# An antibody Fv against the helical face of YoeB

The chemical problem at this site was to cover greasy and positively charged surface at once. The target, the bacterial endoribonuclease YoeB, presented helices on which aromatic and aliphatic side chains lay among lysines and arginines, with a patch of strand alongside. Burying the first kind is generally favorable, while burying the second is costly without a polar partner.

Target sequence: MRLVFENQGWEDYTSWLKNDRKMLVRINKLIEDVLRDPFTGIGKPEPLKFHLPGAWSRRIDDEHRLVYLVTDEEIIVLAARYHY

Starting Fv: VH: DVQLQESGPSLVKPSQTLSLTCSVTGDSVTNDLWSWIRKFPGNRLEYMGYVYLEDIIYYNPSLKSRISITRDTSKNQYYLDLNSVTTEDTATYYCANDNTDYWGQGTLVTVSA VL: DIVLTQSPATLSVTPGNSVSLSCRASQSIFQVLHWYQQKSHESPRLLIKAASDRLSGIPSRFSGSGSGTDFTLSINSVETEDFGMYFCQQELLGVITFGGGTKLEIK

Computed backbone of the complex, before any changes:
Amino acid sequence: MRLVFENQGWEDYTSWLKNDRKMLVRINKLIEDVLRDPFTGIGKPEPLKFHLPGAWSRRIDDEHRLVYLVTDEEIIVLAARYHY
Amino acid sequence: DVQLQESGPSLVKPSQTLSLTCSVTGDSVTNDLWSWIRKFPGNRLEYMGYVYLEDIIYYNPSLKSRISITRDTSKNQYYLDLNSVTTEDTATYYCANDNTDYWGQGTLVTVSA
Amino acid sequence: DIVLTQSPATLSVTPGNSVSLSCRASQSIFQVLHWYQQKSHESPRLLIKAASDRLSGIPSRFSGSGSGTDFTLSINSVETEDFGMYFCQQELLGVITFGGGTKLEIK
Repeated sequence: MRLVFENQGWEDYTSWLKNDRKMLVRINKLIEDVLRDPFTGIGKPEPLKFHLPGAWSRRIDDEHRLVYLVTDEEIIVLAARYHY
Repeated sequence: DVQLQESGPSLVKPSQTLSLTCSVTGDSVTNDLWSWIRKFPGNRLEYMGYVYLEDIIYYNPSLKSRISITRDTSKNQYYLDLNSVTTEDTATYYCANDNTDYWGQGTLVTVSA
Repeated sequence: DIVLTQSPATLSVTPGNSVSLSCRASQSIFQVLHWYQQKSHESPRLLIKAASDRLSGIPSRFSGSGSGTDFTLSINSVETEDFGMYFCQQELLGVITFGGGTKLEIK
């Protein structure tokens, strides 16, 4: 399974590298678990249905979500900051 | 003002467990990510691992089966346990915080019969 | 799996001259690379994070550049306090490795 970052997802990810590495560590743990099983695991995986069909969300903390799209061969990180 | 201090034995026999303590002052051990890094003879560095939250722990894959990093919030300390040591584990061991803004002085541990 | 190769292993320089230290990654790590300095009898010190983001308190003569696989730490007008070891470190997706180091010494 390949891991892909869209531009917004990458901007969010690297913003944490610069500003709060502890958030980056949380995100890395979530991504590891997404790659193991995109649909079940830590962070309360939830589909985003009408807002973004085929995409899923996991909680980073109360304010922030990891949003990703699941395809046959790829996990595509769309966002790693804020909600929806 | 955060300070870190390593403590533990300076000599460990092969096959035993190396146990080190890092004492943290000026911040709570619950407020940051705490790591162990070692420097071998010949100046090579190895990132050994960290502990952040109860369920967010990283171990270097080369050490995965031998390493444990834990913390004790009541003592404001965190610990390194490295099992089944060999002479190749002889190194200076450092504790450090998240962004490595604060480091301990380092403690030399020699593994020898 | 990601190997960082630093070159040269030793770099001799006269104070006042400028130098560049190389770090090459075995695969793309984008900009998820950091630079450390370690002087004799001291603990390592983080200089640059995310390839080019110099930390507060680090002299402006230090700069980092590069992305992907090729990274450079530049020291403009080396001072006597700059001699010591320099290490690159990557942490792409949480896997952390150091390069082998470059020793910067007086010529």

All structures and effects described here were computed, and none was confirmed by experiment. Numbering runs sequentially along each chain, without an antibody numbering scheme. Binder residues are marked heavy-chain or light-chain, and unmarked residues belong to the target.

In the starting model, light-chain Phe30 and Val32 lay against Trp10, and light-chain Leu93 met Leu3, Phe5 and Tyr13. Heavy-chain Leu33, Tyr50, Tyr52 and Ile56 gathered around Val25. Heavy-chain Asp32 and Asp98 and light-chain Glu91 formed the salt bridges to Arg21 and Lys22. This design was the current lead when the trials began.

## Trial 1: light-chain K49Y and S52T

The predicted effect of K49Y with S52T was a large reduction in target engagement relative to the current lead. Light-chain Lys49, a framework residue, had rested against Lys18 and hydrogen-bonded to its backbone, while light-chain Ser52 in CDR-L2 had no steady contact. The variant could not be placed reliably on the target, so the loss could not be traced to either mutation.

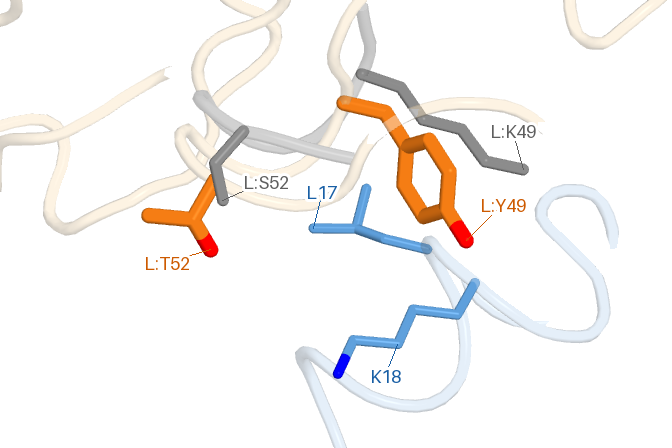
Light-chain K49Y and S52T with target Leu17 and Lys18; in close-ups, old side chains are gray, new ones orange and target residues blue. The close-ups each come from a single predicted structure, whose polar contacts are dashed; some don't hold up in repeat predictions, and the text doesn't count them.

## Trial 2: heavy-chain I56D and light-chain K49D

Carrying I56D and K49D, the binder was severely impaired in predicted binding. Heavy-chain Ile56 in CDR-H2 had covered Val25 and Arg26, and light-chain Lys49 had lain along Lys18. No dependable complex emerged. Acids might seem suited to such basic neighbors, but short aspartates probably offered too little nonpolar surface to replace that packing.

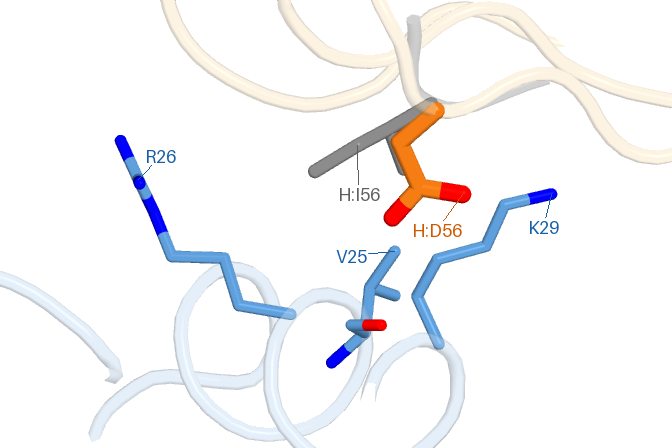
Heavy-chain I56D, laid onto the earlier design's pose, with target Val25, Arg26 and Lys29.

## Trial 3: heavy-chain Y52F and light-chain L93T

With Y52F and L93T, predicted affinity fell far below that of the current lead. Heavy-chain Tyr52 had leaned on Lys22 and Val25. Light-chain Leu93 in CDR-L3 had contacted Leu3, Phe5 and Tyr13, with its backbone hydrogen-bonded to Tyr13. The new binding geometry was uncertain. Phenylalanine only removed a hydroxyl, so the shorter, more polar threonine was the likelier, though unproven, cause.

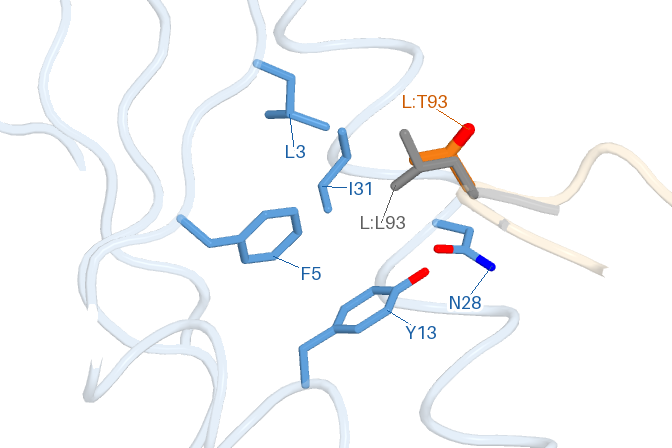
Light-chain L93T with target Leu3, Phe5, Tyr13, Asn28 and Ile31.

## Trial 4: light-chain Q31D and G94Q

Introducing Q31D and G94Q produced a steep decline in predicted binding. Light-chain Gln31 in CDR-L1 had grazed Trp10, Thr14 and Leu17, whereas the aspartate held no steady contact. At light-chain position 94, a glancing contact with Asn28 gave way to one with Glu32.

The larger changes lay elsewhere. Light-chain Val32 lost its packing on Trp10, light-chain Ala50 on Leu17, and light-chain Leu93 on Leu3, although the last gained a backbone hydrogen bond to Asn28. Two peripheral mutations had apparently loosened the hydrophobic center.

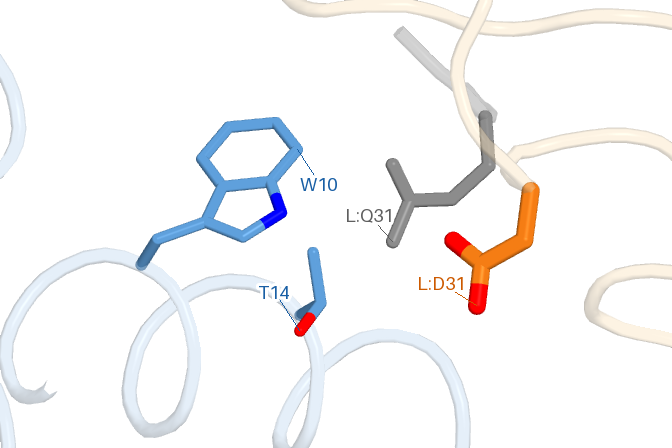
Light-chain Q31D with target Trp10 and Thr14.

## Trial 5: heavy-chain N99D and light-chain Q31K

Between the current lead and the N99D/Q31K variant, the better predicted binder was the lead. Heavy-chain Asn99 in CDR-H3 had only brushed Arg21. The aspartate formed a salt bridge with Lys22, but heavy-chain Asp98 lost its own, so one ion pair replaced another. Light-chain Lys31 stayed marginal, near Trp10 and Leu17, and light-chain Asp53 gained a salt bridge with Lys18. These contacts did not readily explain the decline.

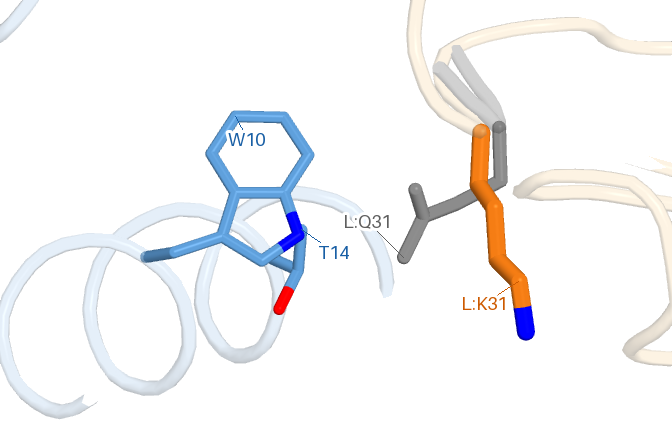
Light-chain Q31K with target Trp10 and Thr14.

## Trial 6: heavy-chain Y52R and light-chain L93F

Y52R with L93F sharply reduced predicted engagement, and the model settled on no trustworthy pose. Arginine put a positive charge where heavy-chain Tyr52 had contacted Lys22 and Val25, inviting repulsion. Phenylalanine kept light-chain position 93 hydrophobic, but its rigid ring may have fitted Leu3, Phe5 and Tyr13 less well than leucine. Either could have been responsible.

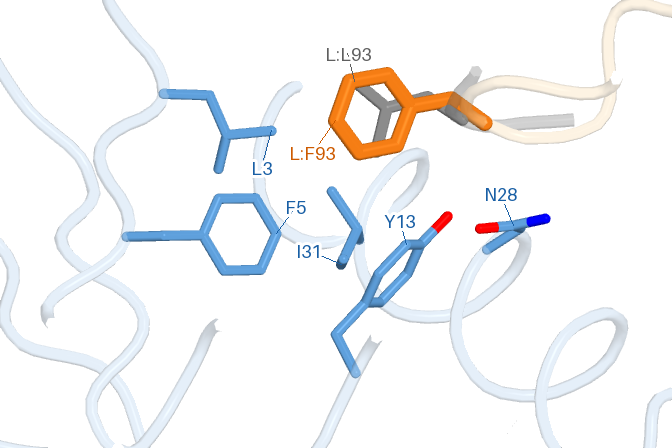
Light-chain L93F with target Leu3, Phe5, Tyr13, Asn28 and Ile31.

## Trial 7: heavy-chain D98E and light-chain E91D

Bearing D98E and E91D, the binder was predicted to be greatly impaired. Heavy-chain Asp98 had paired with Arg21 and Lys22, while light-chain Glu91 had paired with Arg21 and packed against Leu17. Both charges were preserved, yet no convincing complex formed in the model. Lengthening one acid and shortening the other, each by a methylene, may have misplaced the carboxylates around Arg21.

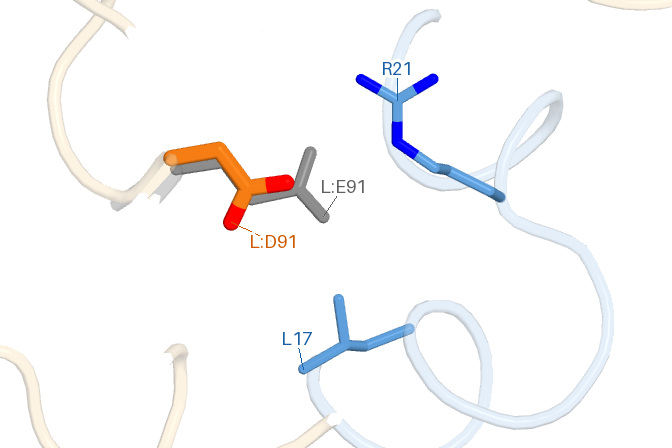
Light-chain E91D, laid onto the earlier design's pose, with target Leu17 and Arg21.

## Trial 8: heavy-chain L33R and N99D

Predicted affinity was heavily diminished with L33R and N99D. Heavy-chain Leu33 in CDR-H1 had sat against Val25, and heavy-chain Asn99 at the fringe of Arg21. The variant's placement was unreliable. Since N99D had allowed a defined complex in trial 5, suspicion fell on the arginine, which replaced a nonpolar contact with a cation on an already basic face.

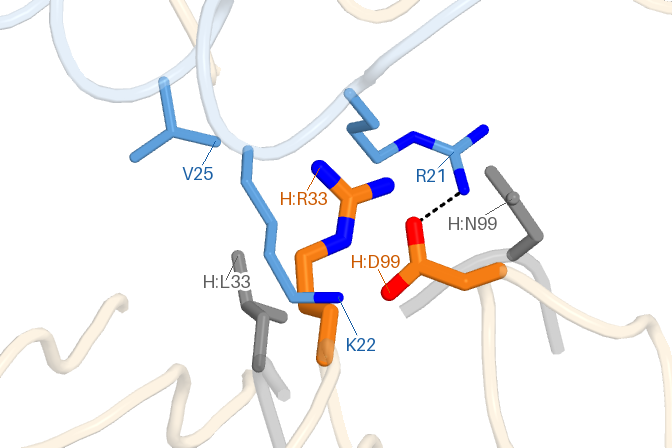
Heavy-chain L33R and N99D with target Arg21, Lys22 and Val25.

## Trial 9: heavy-chain D55P and light-chain L93N

Adding D55P and L93N brought a large drop in predicted binding and left the pose unresolved. Heavy-chain Asp55 had only skimmed Lys29, but proline could have distorted CDR-H2. Asparagine set a polar amide where light-chain Leu93 had met the nonpolar surfaces of Leu3, Phe5 and Tyr13, a plausible second penalty.

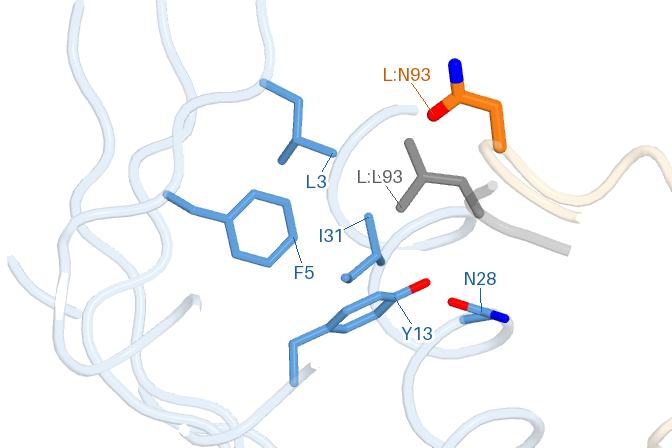
Light-chain L93N, laid onto the earlier design's pose, with target Leu3, Phe5, Tyr13, Asn28 and Ile31.

## Trial 10: heavy-chain L53I and light-chain L93V

Of the current lead and the L53I/L93V variant, the lead was expected to bind better. Heavy-chain position 53 hardly reached Arg26 with either side chain. Light-chain Val93 only grazed Leu3, Tyr13 and Asn28, without leucine's packing or backbone hydrogen bond. A new salt bridge from heavy-chain Glu54 to Arg26 did not make up the difference. Valine appeared too short for the patch.

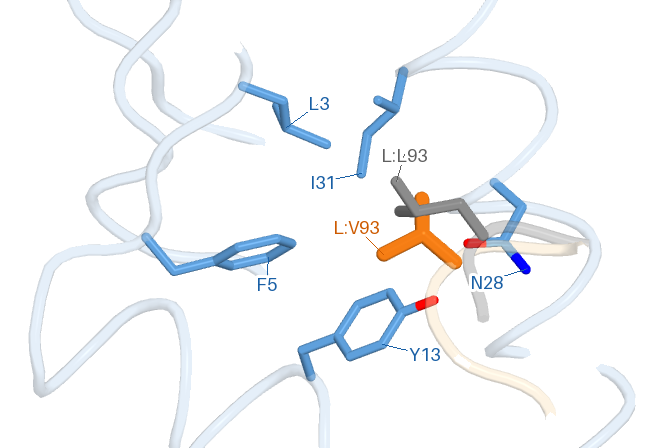
Light-chain L93V with target Leu3, Phe5, Tyr13, Asn28 and Ile31.

## Trial 11: heavy-chain Y52L and D98N

The computed effect of Y52L with D98N was reduced engagement. Heavy-chain Leu52 kept the tyrosine's contacts with Lys22 and Val25. Heavy-chain Asn98 still lay against Arg21 and made a backbone hydrogen bond to it, but the neutral amide surrendered both salt bridges.

Heavy-chain Asp32 also lost Lys22, heavy-chain Ile56 left Arg26, and light-chain Leu93 lost its hydrogen bond to Tyr13. New contacts from heavy-chain Asn99 to Arg21 and light-chain Asp53 to Lys18 seemed insufficient compensation.

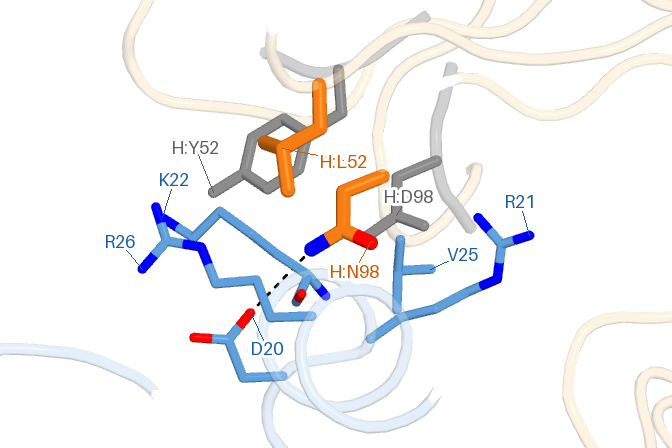
Heavy-chain Y52L and D98N with target Asp20, Arg21, Lys22, Val25 and Arg26.

## Trial 12: light-chain F30V and G94D

Carrying F30V and G94D, the binder was impaired in predicted binding. Light-chain Val30 still met Trp10, though with a smaller side chain than phenylalanine. Light-chain Asp94 placed a negative charge near Glu32, where glycine had brushed Asn28. Heavy-chain Leu33 and Tyr47 gained contacts with Arg21, but heavy-chain Asp98 approached Asp20 and light-chain Ala50 lost Leu17. Repulsion between acids and thinner packing were both plausible costs.

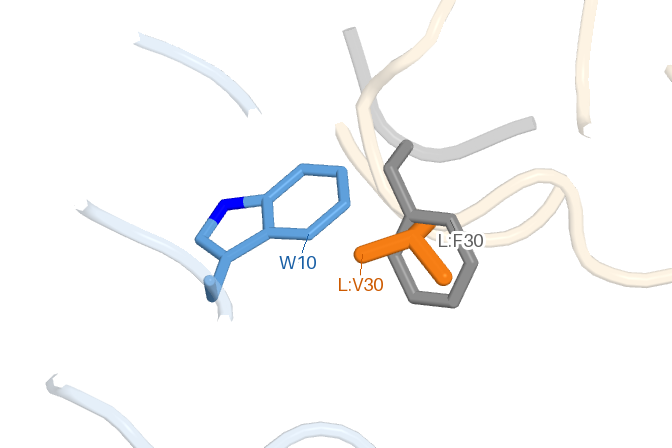
Light-chain F30V with target Trp10.

## Trial 13: light-chain V32F and K49Y

With V32F and K49Y, predicted affinity improved over the current lead. Light-chain Val32 in CDR-L1 had reached only Trp10 and Leu17, whereas phenylalanine also packed against Tyr13, Thr14 and Leu24. Light-chain Tyr49 stayed against Lys18 but lacked the lysine's hydrogen bond.

Heavy-chain Asn31 and Tyr52 gained hydrogen bonds to Lys22 and Arg26 respectively, and light-chain Asp53 contacted Lys18. The gain came despite losing both salt bridges to Lys22 and the contact between light-chain Leu93 and Phe5. Fuller hydrophobic packing by the phenylalanine was the likeliest reason, especially as K49Y had been part of the loss in trial 1, but neither mutation was tested alone. Both were carried forward.

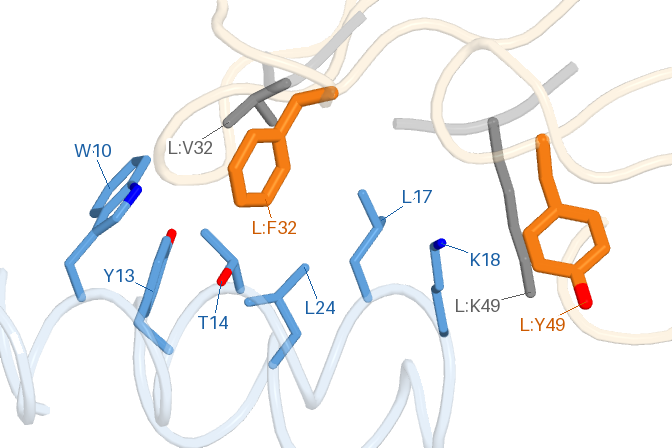
Light-chain V32F and K49Y with target Trp10, Tyr13, Thr14, Leu17, Lys18 and Leu24.

## Trial 14: heavy-chain N99D and light-chain Q31G

Introducing N99D and Q31G gave an improvement in predicted binding. Heavy-chain Asp99 packed against Lys22, which the asparagine had only skirted. Light-chain Gly31 gave up the glutamine's packing on Thr14 and just brushed Leu17. Heavy-chain Asp32 recovered its salt bridge with Lys22 as heavy-chain Asn31 lost its hydrogen bond there. Light-chain Tyr49 shifted from Lys18 to Leu17, packing against it and hydrogen-bonding to its backbone.

N99D had featured in two losses, so any benefit from it depended on context. Glycine may have let CDR-L1 settle around the new phenylalanine. Both mutations joined the current lead.

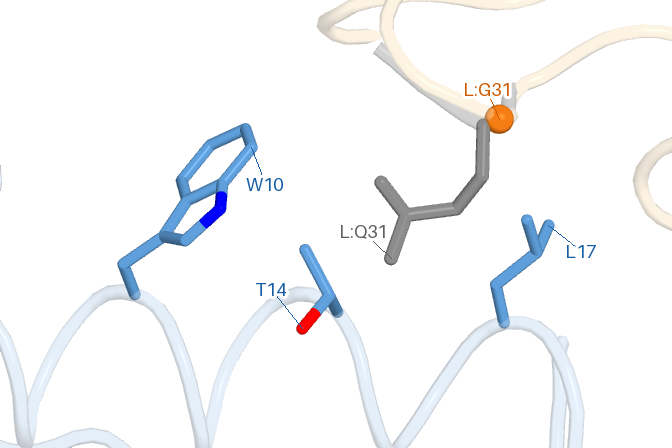
Light-chain Q31G with target Trp10, Thr14 and Leu17.

## Trial 15: light-chain L33F and L55I

Between the current lead and the L33F/L55I variant, the better predicted binder was the variant, and both mutations were kept. Neither position, in CDR-L1 and CDR-L2 respectively, made steady contact with the target before or after. Contacts therefore did not explain the gain, although altered support for the loops was possible.

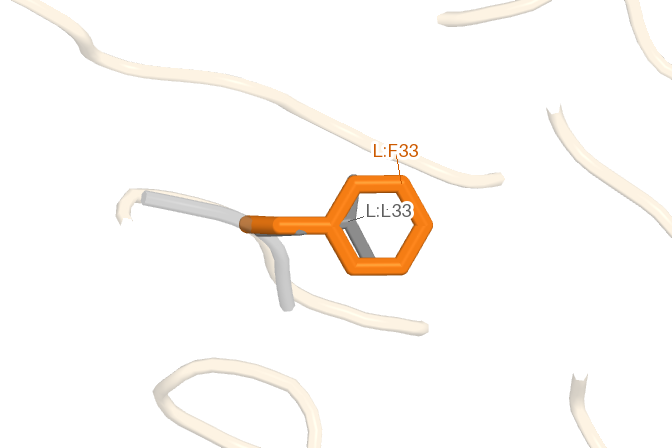
Light-chain L33F, with no target residue close enough to be drawn.

## The resulting design

The best design overall came from trial 15 and combined heavy-chain N99D with light-chain Q31G, V32F, L33F, K49Y and L55I. It was predicted to bind far better than the starting Fv, with a confidently modelled interface.

Final Fv: VH: DVQLQESGPSLVKPSQTLSLTCSVTGDSVTNDLWSWIRKFPGNRLEYMGYVYLEDIIYYNPSLKSRISITRDTSKNQYYLDLNSVTTEDTATYYCANDDTDYWGQGTLVTVSA VL: DIVLTQSPATLSVTPGNSVSLSCRASQSIFGFFHWYQQKSHESPRLLIYAASDRISGIPSRFSGSGSGTDFTLSINSVETEDFGMYFCQQELLGVITFGGGTKLEIK

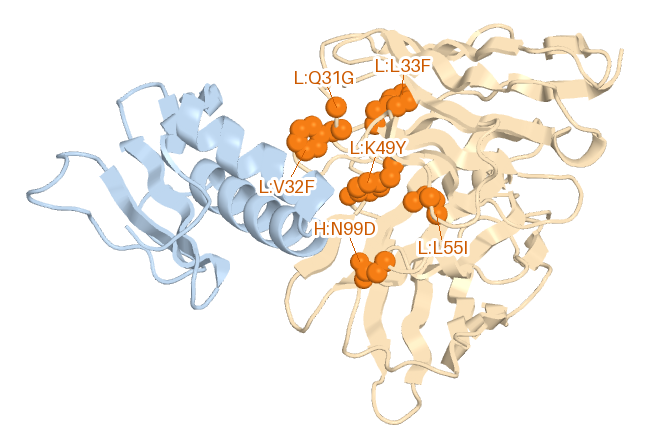
The whole final complex, with the target pale blue, the binder pale orange and side chains that differ from the start as orange spheres.

## What the predictions favored on YoeB

The predictions favored broad hydrophobic coverage. Light-chain Phe32 spanned Trp10, Tyr13, Thr14, Leu17 and Leu24, flanked by light-chain Phe30 on Trp10 and light-chain Tyr49 and Ala50 on Leu17. The Leu3, Phe5 and Tyr13 patch appeared to want leucine at light-chain position 93, since every shorter, more polar or aromatic replacement lost ground, though always alongside another mutation. Around Val25 and Arg26, the preferred side chains were the uncharged heavy-chain Leu33, Tyr50, Tyr52 and Ile56.

The basic residues were best served by well-placed acids: light-chain Glu91 for Arg21, light-chain Asp53 for Lys18, and heavy-chain Asp32 for Lys22, with heavy-chain Asp99 alongside. Extra salt bridges did not guarantee a predicted gain. The changes to avoid, judging from paired mutations, were charges in place of the packing around Val25, altered acid lengths at Arg21, charged residues at light-chain position 31, and replacements for light-chain Gly94 that reached toward Glu32.